# Binder side chains at the surface of a Kribbella HEAT repeat protein

The target is a HEAT repeat domain-containing protein from Kribbella.

Target sequence: MSDESWGDLRARCVVPFYQHMMGINALEAAPSVLAEVAALVDTVEPDQVVYLLRSGWREQVIGAWLSLAHPYDESVLAAVRHALETSNGSLTAPCLLAVLVASDAPTAISLIQGYYEADVARSWGSAGLAQAAAATLPDSPLPAPAADDTETFMALSMIANCLKPATDQTAANSDS

Starting binder: MTKEERFIEELRELVKKYGSPEQVEDFEKLVRGASRFLKGIKDKENILNYLDMLAEFVSAVIQEAQ

This is the structural model for those sequences.
Amino acid sequence: MSDESWGDLRARCVVPFYQHMMGINALEAAPSVLAEVAALVDTVEPDQVVYLLRSGWREQVIGAWLSLAHPYDESVLAAVRHALETSNGSLTAPCLLAVLVASDAPTAISLIQGYYEADVARSWGSAGLAQAAAATLPDSPLPAPAADDTETFMALSMIANCLKPATDQTAANSDS
Amino acid sequence: MTKEERFIEELRELVKKYGSPEQVEDFEKLVRGASRFLKGIKDKENILNYLDMLAEFVSAVIQEAQ
């Protein structure tokens, strides 16, 4: 039934990888881990990504990275936004900020601002990364980020670019 | 030494005892990633979830060794 199918999804995508990919851990992930996660990006369907993003925080870490498989799917984009809106901290926010900016969604700046305000109020630890994410977008209303936060966010963005589907990247380059 | 730092040291000793050199290295990567947030975080739930994540890693290492 669908619970068994979702259980298999969690076992193959979440359990082996979430620790390596959460927060800023992706910056030190072994190349083999990144390659395995990139391979998962090639396998997932939109409903699987939505399921992960609407589950617990461990699933949301992986769902964020796997959302890159479907960058224009509206249900996936809505799930990324929902996960950030309901995030309560640094467990998920760095990943969600990186993929939200990569999606170039028109609502990104307001979502990042909402997260920033909550993080500042609650001391969740990722307010600086939210500032850095907003600074990549036009007319950021947030204070300028510290250099360390800019460097960290840029590195997370580079990981996101490395995880994009190979066929998507190859097709784009071939067409130009 | 804070309670969080003491707990992480106890986990480190377990990974050294039961884990491969590669697993010890992976643990240290996870600790470095968590350290940035643990120093500035006052939210107790987030702190506990970070520590629980590290404990899950170590538990898996111990299970694999048995």

All structures and outcomes here are computed rather than measured, so every statement about binding is a prediction drawn from a modeled interface.

## 1. Alanine at 41, aspartate at 46

The starting binder is the first template, meaning the best design so far, on which a variant is built and judged. With alanine in place of loop residue Ile41 and aspartate in place of Asn46 on helix 3, the predicted effect is strongly negative. Ile41 rests against target Trp124, which alanine hardly reaches. Asn46 hydrogen bonds to the backbone of target Asn88, while aspartate keeps contact without the bond. Either loss could matter.

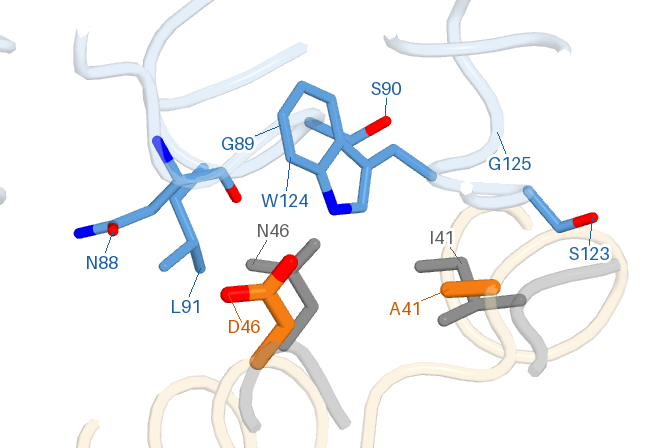
Ala41 and Asp46 near target Asn88 and Trp124, with old side chains gray, new ones orange and target residues blue. The close-ups each come from a single predicted structure, whose polar contacts are dashed; a bond that most other predictions lack is treated as absent in the text.

## 2. Threonine at 30

Threonine in place of Leu30, on helix 2, has a strongly negative predicted effect. Leucine lies against target Gln19, but the variant cannot be placed reliably on the target, so its contacts are unknown. A short, beta-branched side chain plausibly covers less surface and suits the helix less well.

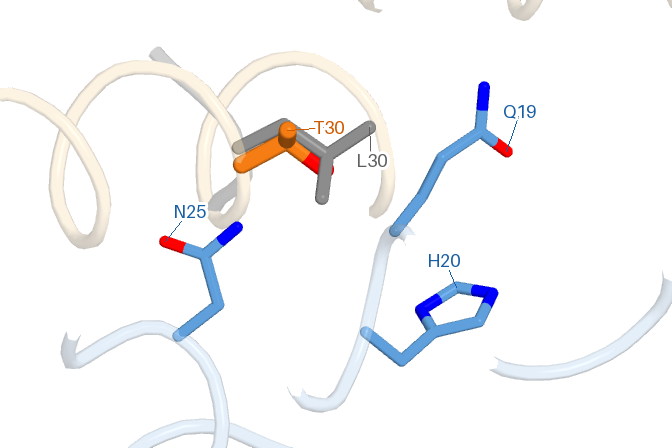
Thr30 near target Gln19, His20 and Asn25, with the variant laid onto the template's pose.

## 3. Tyrosine at 36

With tyrosine in place of Arg36 on helix 2, the predicted effect is positive, and this variant becomes the template. Arginine forms a salt bridge with target Asp149 and a hydrogen bond with target Thr152. Tyrosine instead hydrogen bonds to Asp149, retains the packing against target Ile24 and Thr152, and adds target Leu129. The ring probably suits this partly nonpolar patch, even though binder Asp26 and Ile41 loosen their contacts.

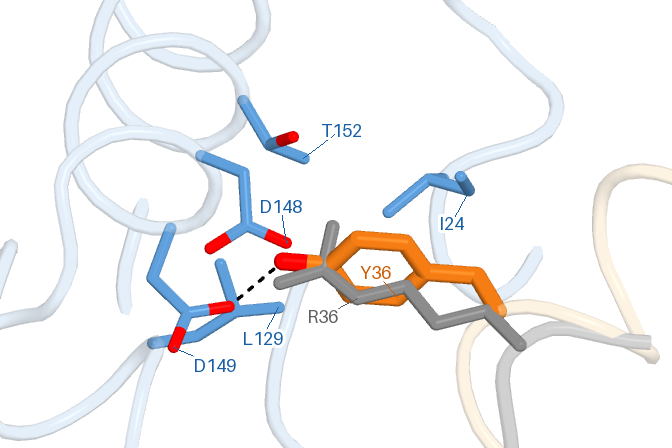
Tyrosine in place of Arg36, with target Ile24, Leu129, Asp149 and Thr152.

## 4. Arginine at 34, histidine at 46, valine at 49

This variant puts arginine in place of Ala34 on helix 2, with histidine in place of Asn46 and valine in place of Asn49 on helix 3. The predicted effect is strongly negative. Arg34 finds no lasting partner, His46 trades the bond to target Asn88 for contact with target Trp124, and Val49 stays against target Trp57 and Leu91. Binder Tyr36 also loses its hydrogen bond, suggesting a disturbance that spreads.

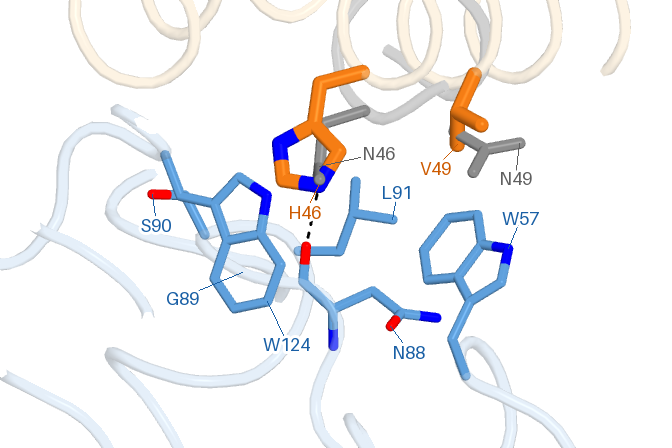
His46 and Val49 among target Trp57, Asn88, Leu91 and Trp124.

## 5. Glutamine at 32, glutamate at 41

Glutamine in place of Arg32 on helix 2 and glutamate in place of Ile41 give a large negative predicted effect. Neutral glutamine cannot maintain the salt bridge to target Glu28, and binder Lys29 loses its bond to that residue's backbone. Glu41 reaches target Trp124, but binder Tyr50 lets go of target Ser90. The weakened hold on Glu28 is one likely contributor.

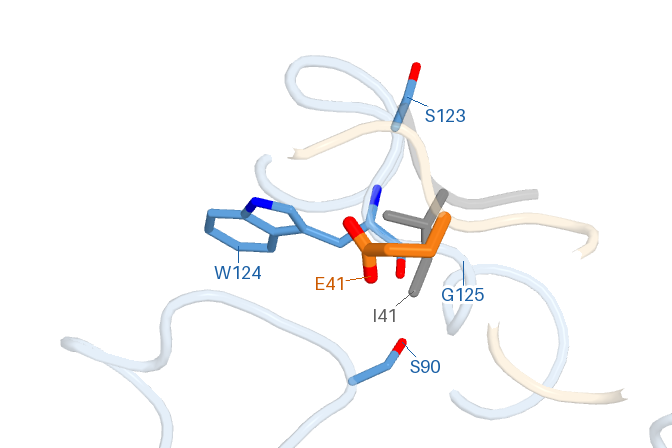
Glutamate in place of Ile41, near target Ser90, Ser123 and Trp124.

## 6. Tryptophan at 52

For tryptophan in place of Asp52 on helix 3, the predicted effect is negative. Aspartate forms a salt bridge with target Arg58, whereas the indole only grazes it. Aromatic rings can stack on arginine, but this lone replacement suggests that the charge pair is worth more here.

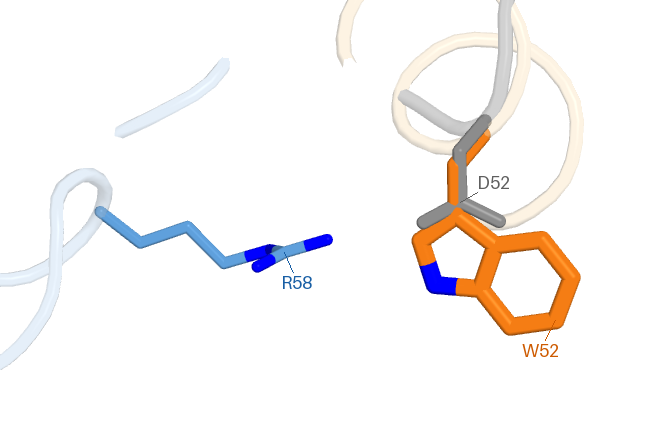
Tryptophan in place of Asp52, beside target Arg58.

## 7. Leucine at 26, histidine at 41

With leucine in place of Asp26 on helix 2 and histidine in place of Ile41, the predicted effect is strongly negative. Both gain contact: Leu26 settles against target His20, and His41 hydrogen bonds to the backbone of target Trp124. The cost may lie elsewhere, since binder Tyr36 and Phe37 part from target Thr152 and Leu129, respectively, and binder Tyr50 loses its bond to target Ser90.

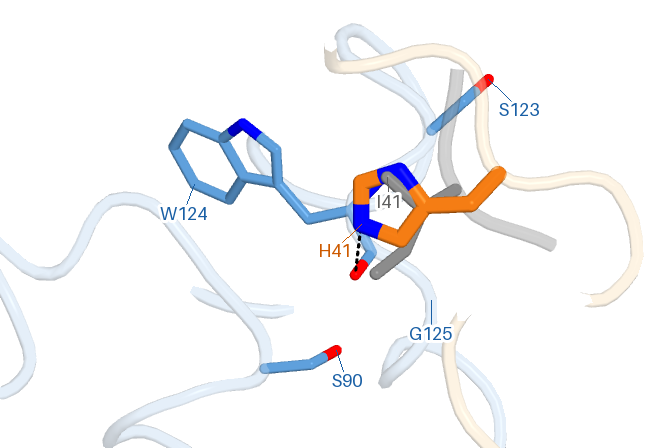
Histidine in place of Ile41, near target Ser123, Trp124 and Gly125.

## 8. Glutamine at 29, phenylalanine at 39

Helix 2 takes glutamine in place of Lys29 and phenylalanine in place of Lys39, and the predicted effect is negative. Gln29 still touches target Glu28 but lacks lysine's hydrogen bond to its backbone. Position 39 has no stable target contact with either side chain. The missing bond or the reduced positive charge could be responsible.

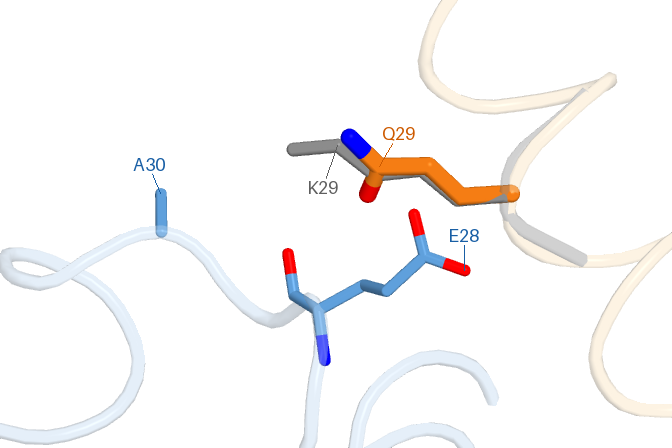
Glutamine in place of Lys29, with target Glu28 and Ala30.

## 9. Arginine at 36, leucine at 41, asparagine at 43

Arginine returns in place of Tyr36, while the loop takes leucine in place of Ile41 and asparagine in place of Asp43. The predicted effect is negative, and large. Arg36 recovers its salt bridge with target Asp149 but gives up target Leu129, and both new loop residues touch target Trp124. Binder Phe37 loses target Pro94 and Leu129, and the backbone bond between binder Lys42 and target Ser123 breaks, so the reversal may be only part of the cost.

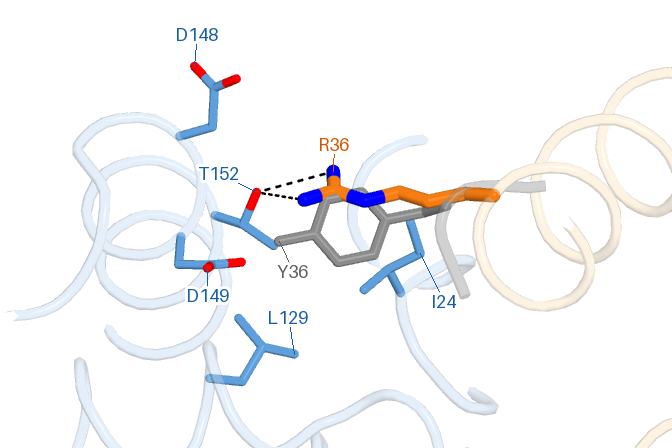
Arginine in place of Tyr36, near target Ile24, Leu129 and Asp149.

## 10. Arginine at 29, histidine at 30, phenylalanine at 41

Combining arginine in place of Lys29, histidine in place of Leu30 and phenylalanine in place of Ile41 has a strongly negative predicted effect. His30 gains a bond to the backbone of target Gln19 and contact with target His20. However, Arg29 only brushes target Glu28, and Phe41 hardly engages. Binder Lys42 again loses its backbone bond, and together the losses seem to outweigh the gain.

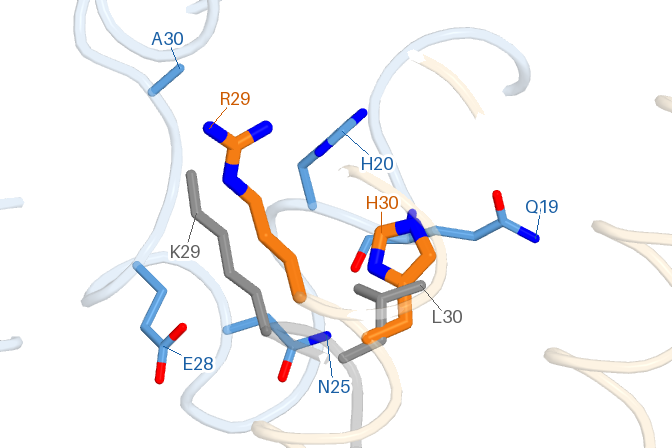
His30 and Arg29 with target Gln19, His20 and Glu28.

## 11. Phenylalanine at 30, arginine at 40

With phenylalanine in place of Leu30 and arginine in place of Gly40, both on helix 2, the predicted effect is positive, and the template takes both. Phe30 covers target His20 as well as Gln19. Where glycine offers no side chain, Arg40 lies along target Gly125 and forms salt bridges with target Asp148 and Asp149. Binder Asp43 also gains a backbone bond to target Ser123. Broader packing and charge pairing may both help, but their shares cannot be separated.

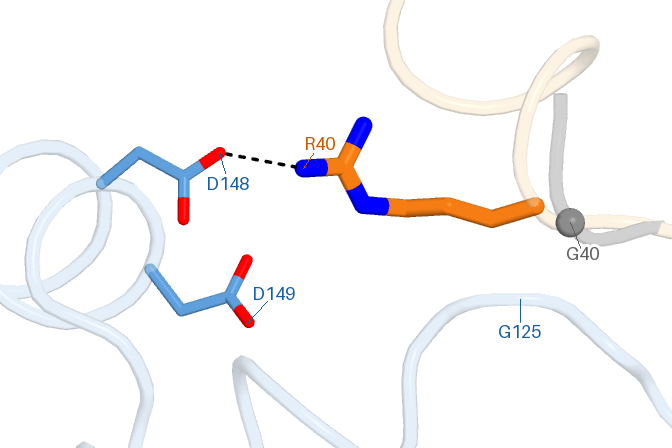
Arginine in place of Gly40, with target Gly125, Asp148 and Asp149.

## 12. Arginine at 29, glutamine at 42, tyrosine at 49

Here arginine in place of Lys29 joins glutamine in place of loop residue Lys42 and tyrosine in place of Asn49. The predicted effect is negative. Positions 29 and 42 keep their contacts, while Tyr49 retains target Leu91 but leaves target Trp57. Binder Asp52 loses its salt bridge and binder Met53 parts from target Tyr18, so the bulky ring may unsettle helix 3.

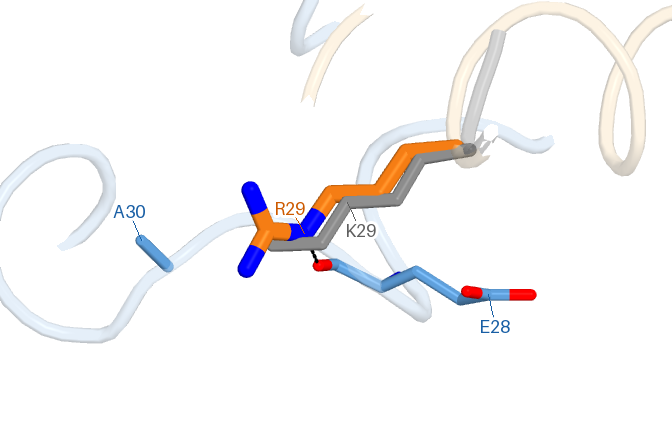
Arginine in place of Lys29, beside target Glu28 and Ala30.

## 13. Aspartate at 30, valine at 50

For aspartate in place of Phe30 and valine in place of Tyr50 on helix 3, the predicted effect is negative. Asp30 exchanges ring packing for hydrogen bonds to target Gln19 and Asn25. Tyr50 sits against target Met22, Ser90 and Leu91 and bonds to the Ser90 backbone, and valine sustains none of this. The new polar contacts apparently do not repay the removal of two rings.

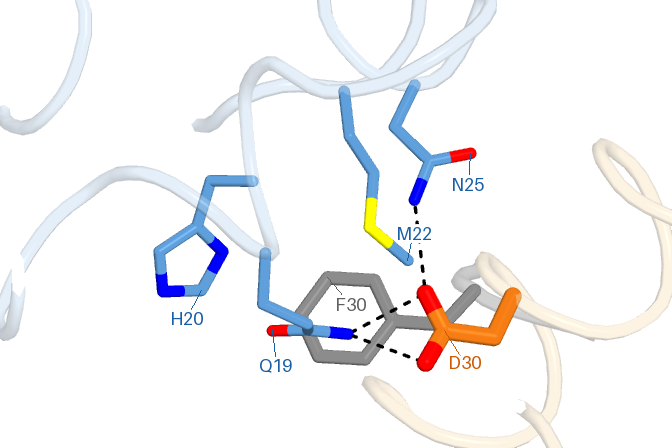
Aspartate in place of Phe30, among target Gln19, His20, Met22 and Asn25.

## 14. Tyrosine at 37, threonine at 41, isoleucine at 46

Tyrosine in place of Phe37 on helix 2, threonine in place of Ile41 and isoleucine in place of Asn46 have a positive predicted effect, and all three enter the template. Tyr37 stays against target Ser90 and Pro94 and gains a hydrogen bond to target Ser126, while leaving target Gly23, Ile24 and Leu129. Thr41 remains on target Trp124 and adds bonds to the backbone of target Ser123 and Trp124. Ile46 trades the bond to target Asn88 for packing across target Gly89, Ser90, Leu91 and Trp124.

Hydroxyl groups and a nonpolar side chain plausibly suit these two target loops, although no single replacement can take the credit. The gain comes despite binder Tyr36 losing its bond to target Asp149 and binder Arg40 its bridge to target Asp148.

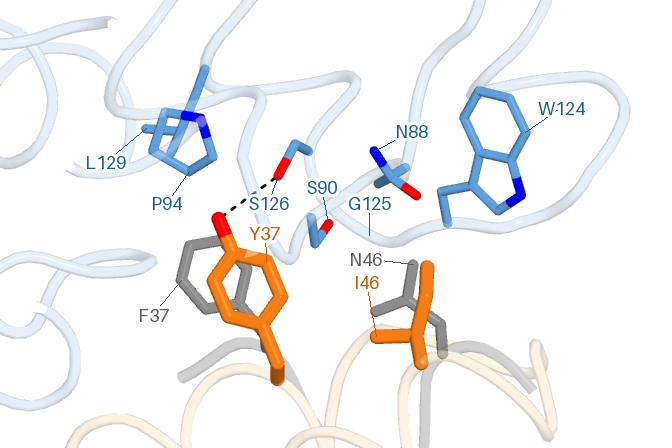
Tyr37 and Ile46 with target Asn88, Ser90, Pro94, Trp124 and Ser126.

## 15. Asparagine at 29, isoleucine at 36, glutamine at 42

With asparagine in place of Lys29, isoleucine in place of Tyr36 and glutamine in place of Lys42, the predicted effect is negative. Ile36 still touches target Ile24, and Gln42 keeps the backbone bond to target Ser123. The shorter Asn29 misses the bond to target Glu28, and binder Tyr37 and Ile46 each shed some packing, which may explain the decline.

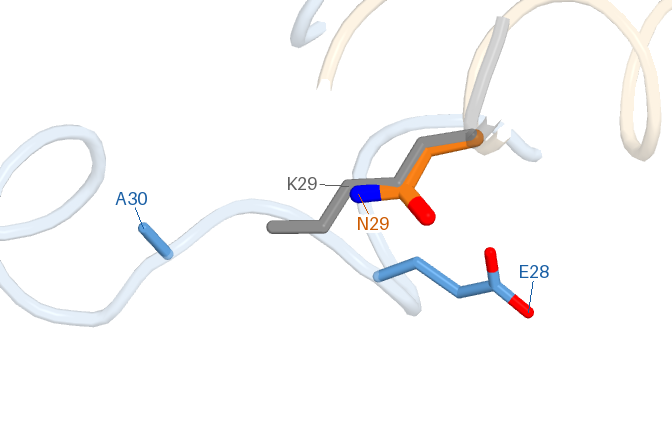
Asparagine in place of Lys29, near target Glu28 and Ala30.

## 16. Aspartate at 41, isoleucine at 49

Aspartate in place of Thr41 and isoleucine in place of Asn49 produce a strongly negative predicted effect. Asp41 loses threonine's bonds to the target backbone, perhaps because a carboxylate cannot donate a hydrogen bond. Ile49 preserves the packing against target Trp57 and Leu91 but cannot form asparagine's hydrogen bond to Trp57. Binder Lys42 loses its backbone bond too.

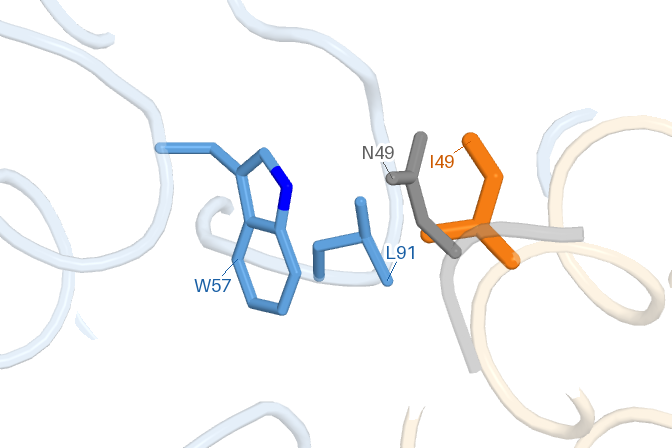
Isoleucine in place of Asn49, beside target Trp57 and Leu91.

## 17. Phenylalanine at 37, glycine at 49, tryptophan at 50

This variant has phenylalanine in place of Tyr37, glycine in place of Asn49 and tryptophan in place of Tyr50. The predicted effect is roughly neutral, and the template stays. Phe37 gives up the bond to target Ser126 but regains target Gly23, Ile24 and Leu129. Gly49 makes little contact. Trp50 keeps target Met22 and Leu91 and adds Gly23, without the bond to target Ser90. With binder Tyr36 also recovering contacts, gains and losses may cancel.

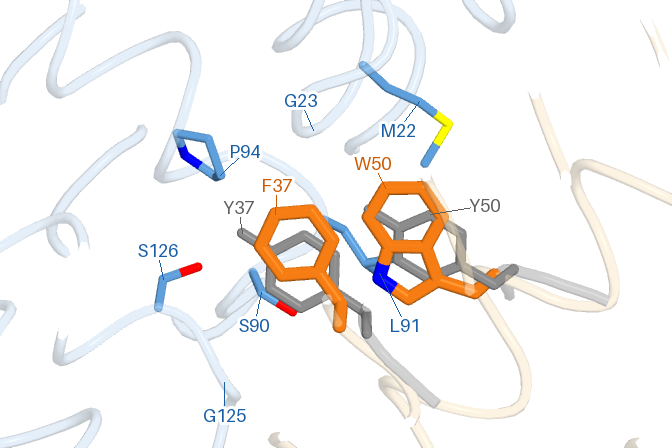
Phe37 and Trp50 among target Met22, Gly23, Ser90, Leu91 and Pro94.

## What the predictions favor

The best design overall is variant 14, predicted to be far better than the start. It carries Phe30, Tyr36, Tyr37, Arg40, Thr41 and Ile46.

Final binder: MTKEERFIEELRELVKKYGSPEQVEDFEKFVRGASYYLKRTKDKEIILNYLDMLAEFVSAVIQEAQ

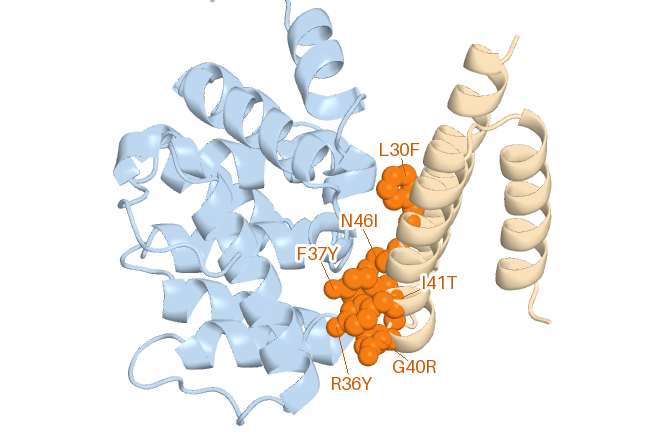
The final complex, with the target pale blue, the binder pale orange and side chains that differ from the start as orange spheres.

On binder helix 2, the predictions favor aromatic rings: at 30 against target Gln19 and His20, at 36 against target Ile24, and at 37 against target Ser90 and Pro94. Of these, only Tyr36 shows its benefit as a lone replacement. Basic side chains accompany them, with binder Lys29 and Arg32 holding target Glu28 and binder Arg40 lying on target Gly125, without salt bridges in the final model.

In the binder loop, the favored arrangement is a small hydroxyl side chain at 41 and a backbone bond from 42, engaging target Ser123 and Trp124. On helix 3, it is nonpolar Ile46 and an aromatic residue at 50 around target Leu91, Asn49 at target Trp57, and Met53 against target Tyr18, Gln19 and Met22. Acidic binder residues at 52 and 56 pair with target Arg58.

The predictions disfavor threonine at 30 and tryptophan at 52. Less certainly, because the replacements come in groups, they also disfavor acids at 41, a small side chain at 50, and changes that loosen the hold on target Glu28.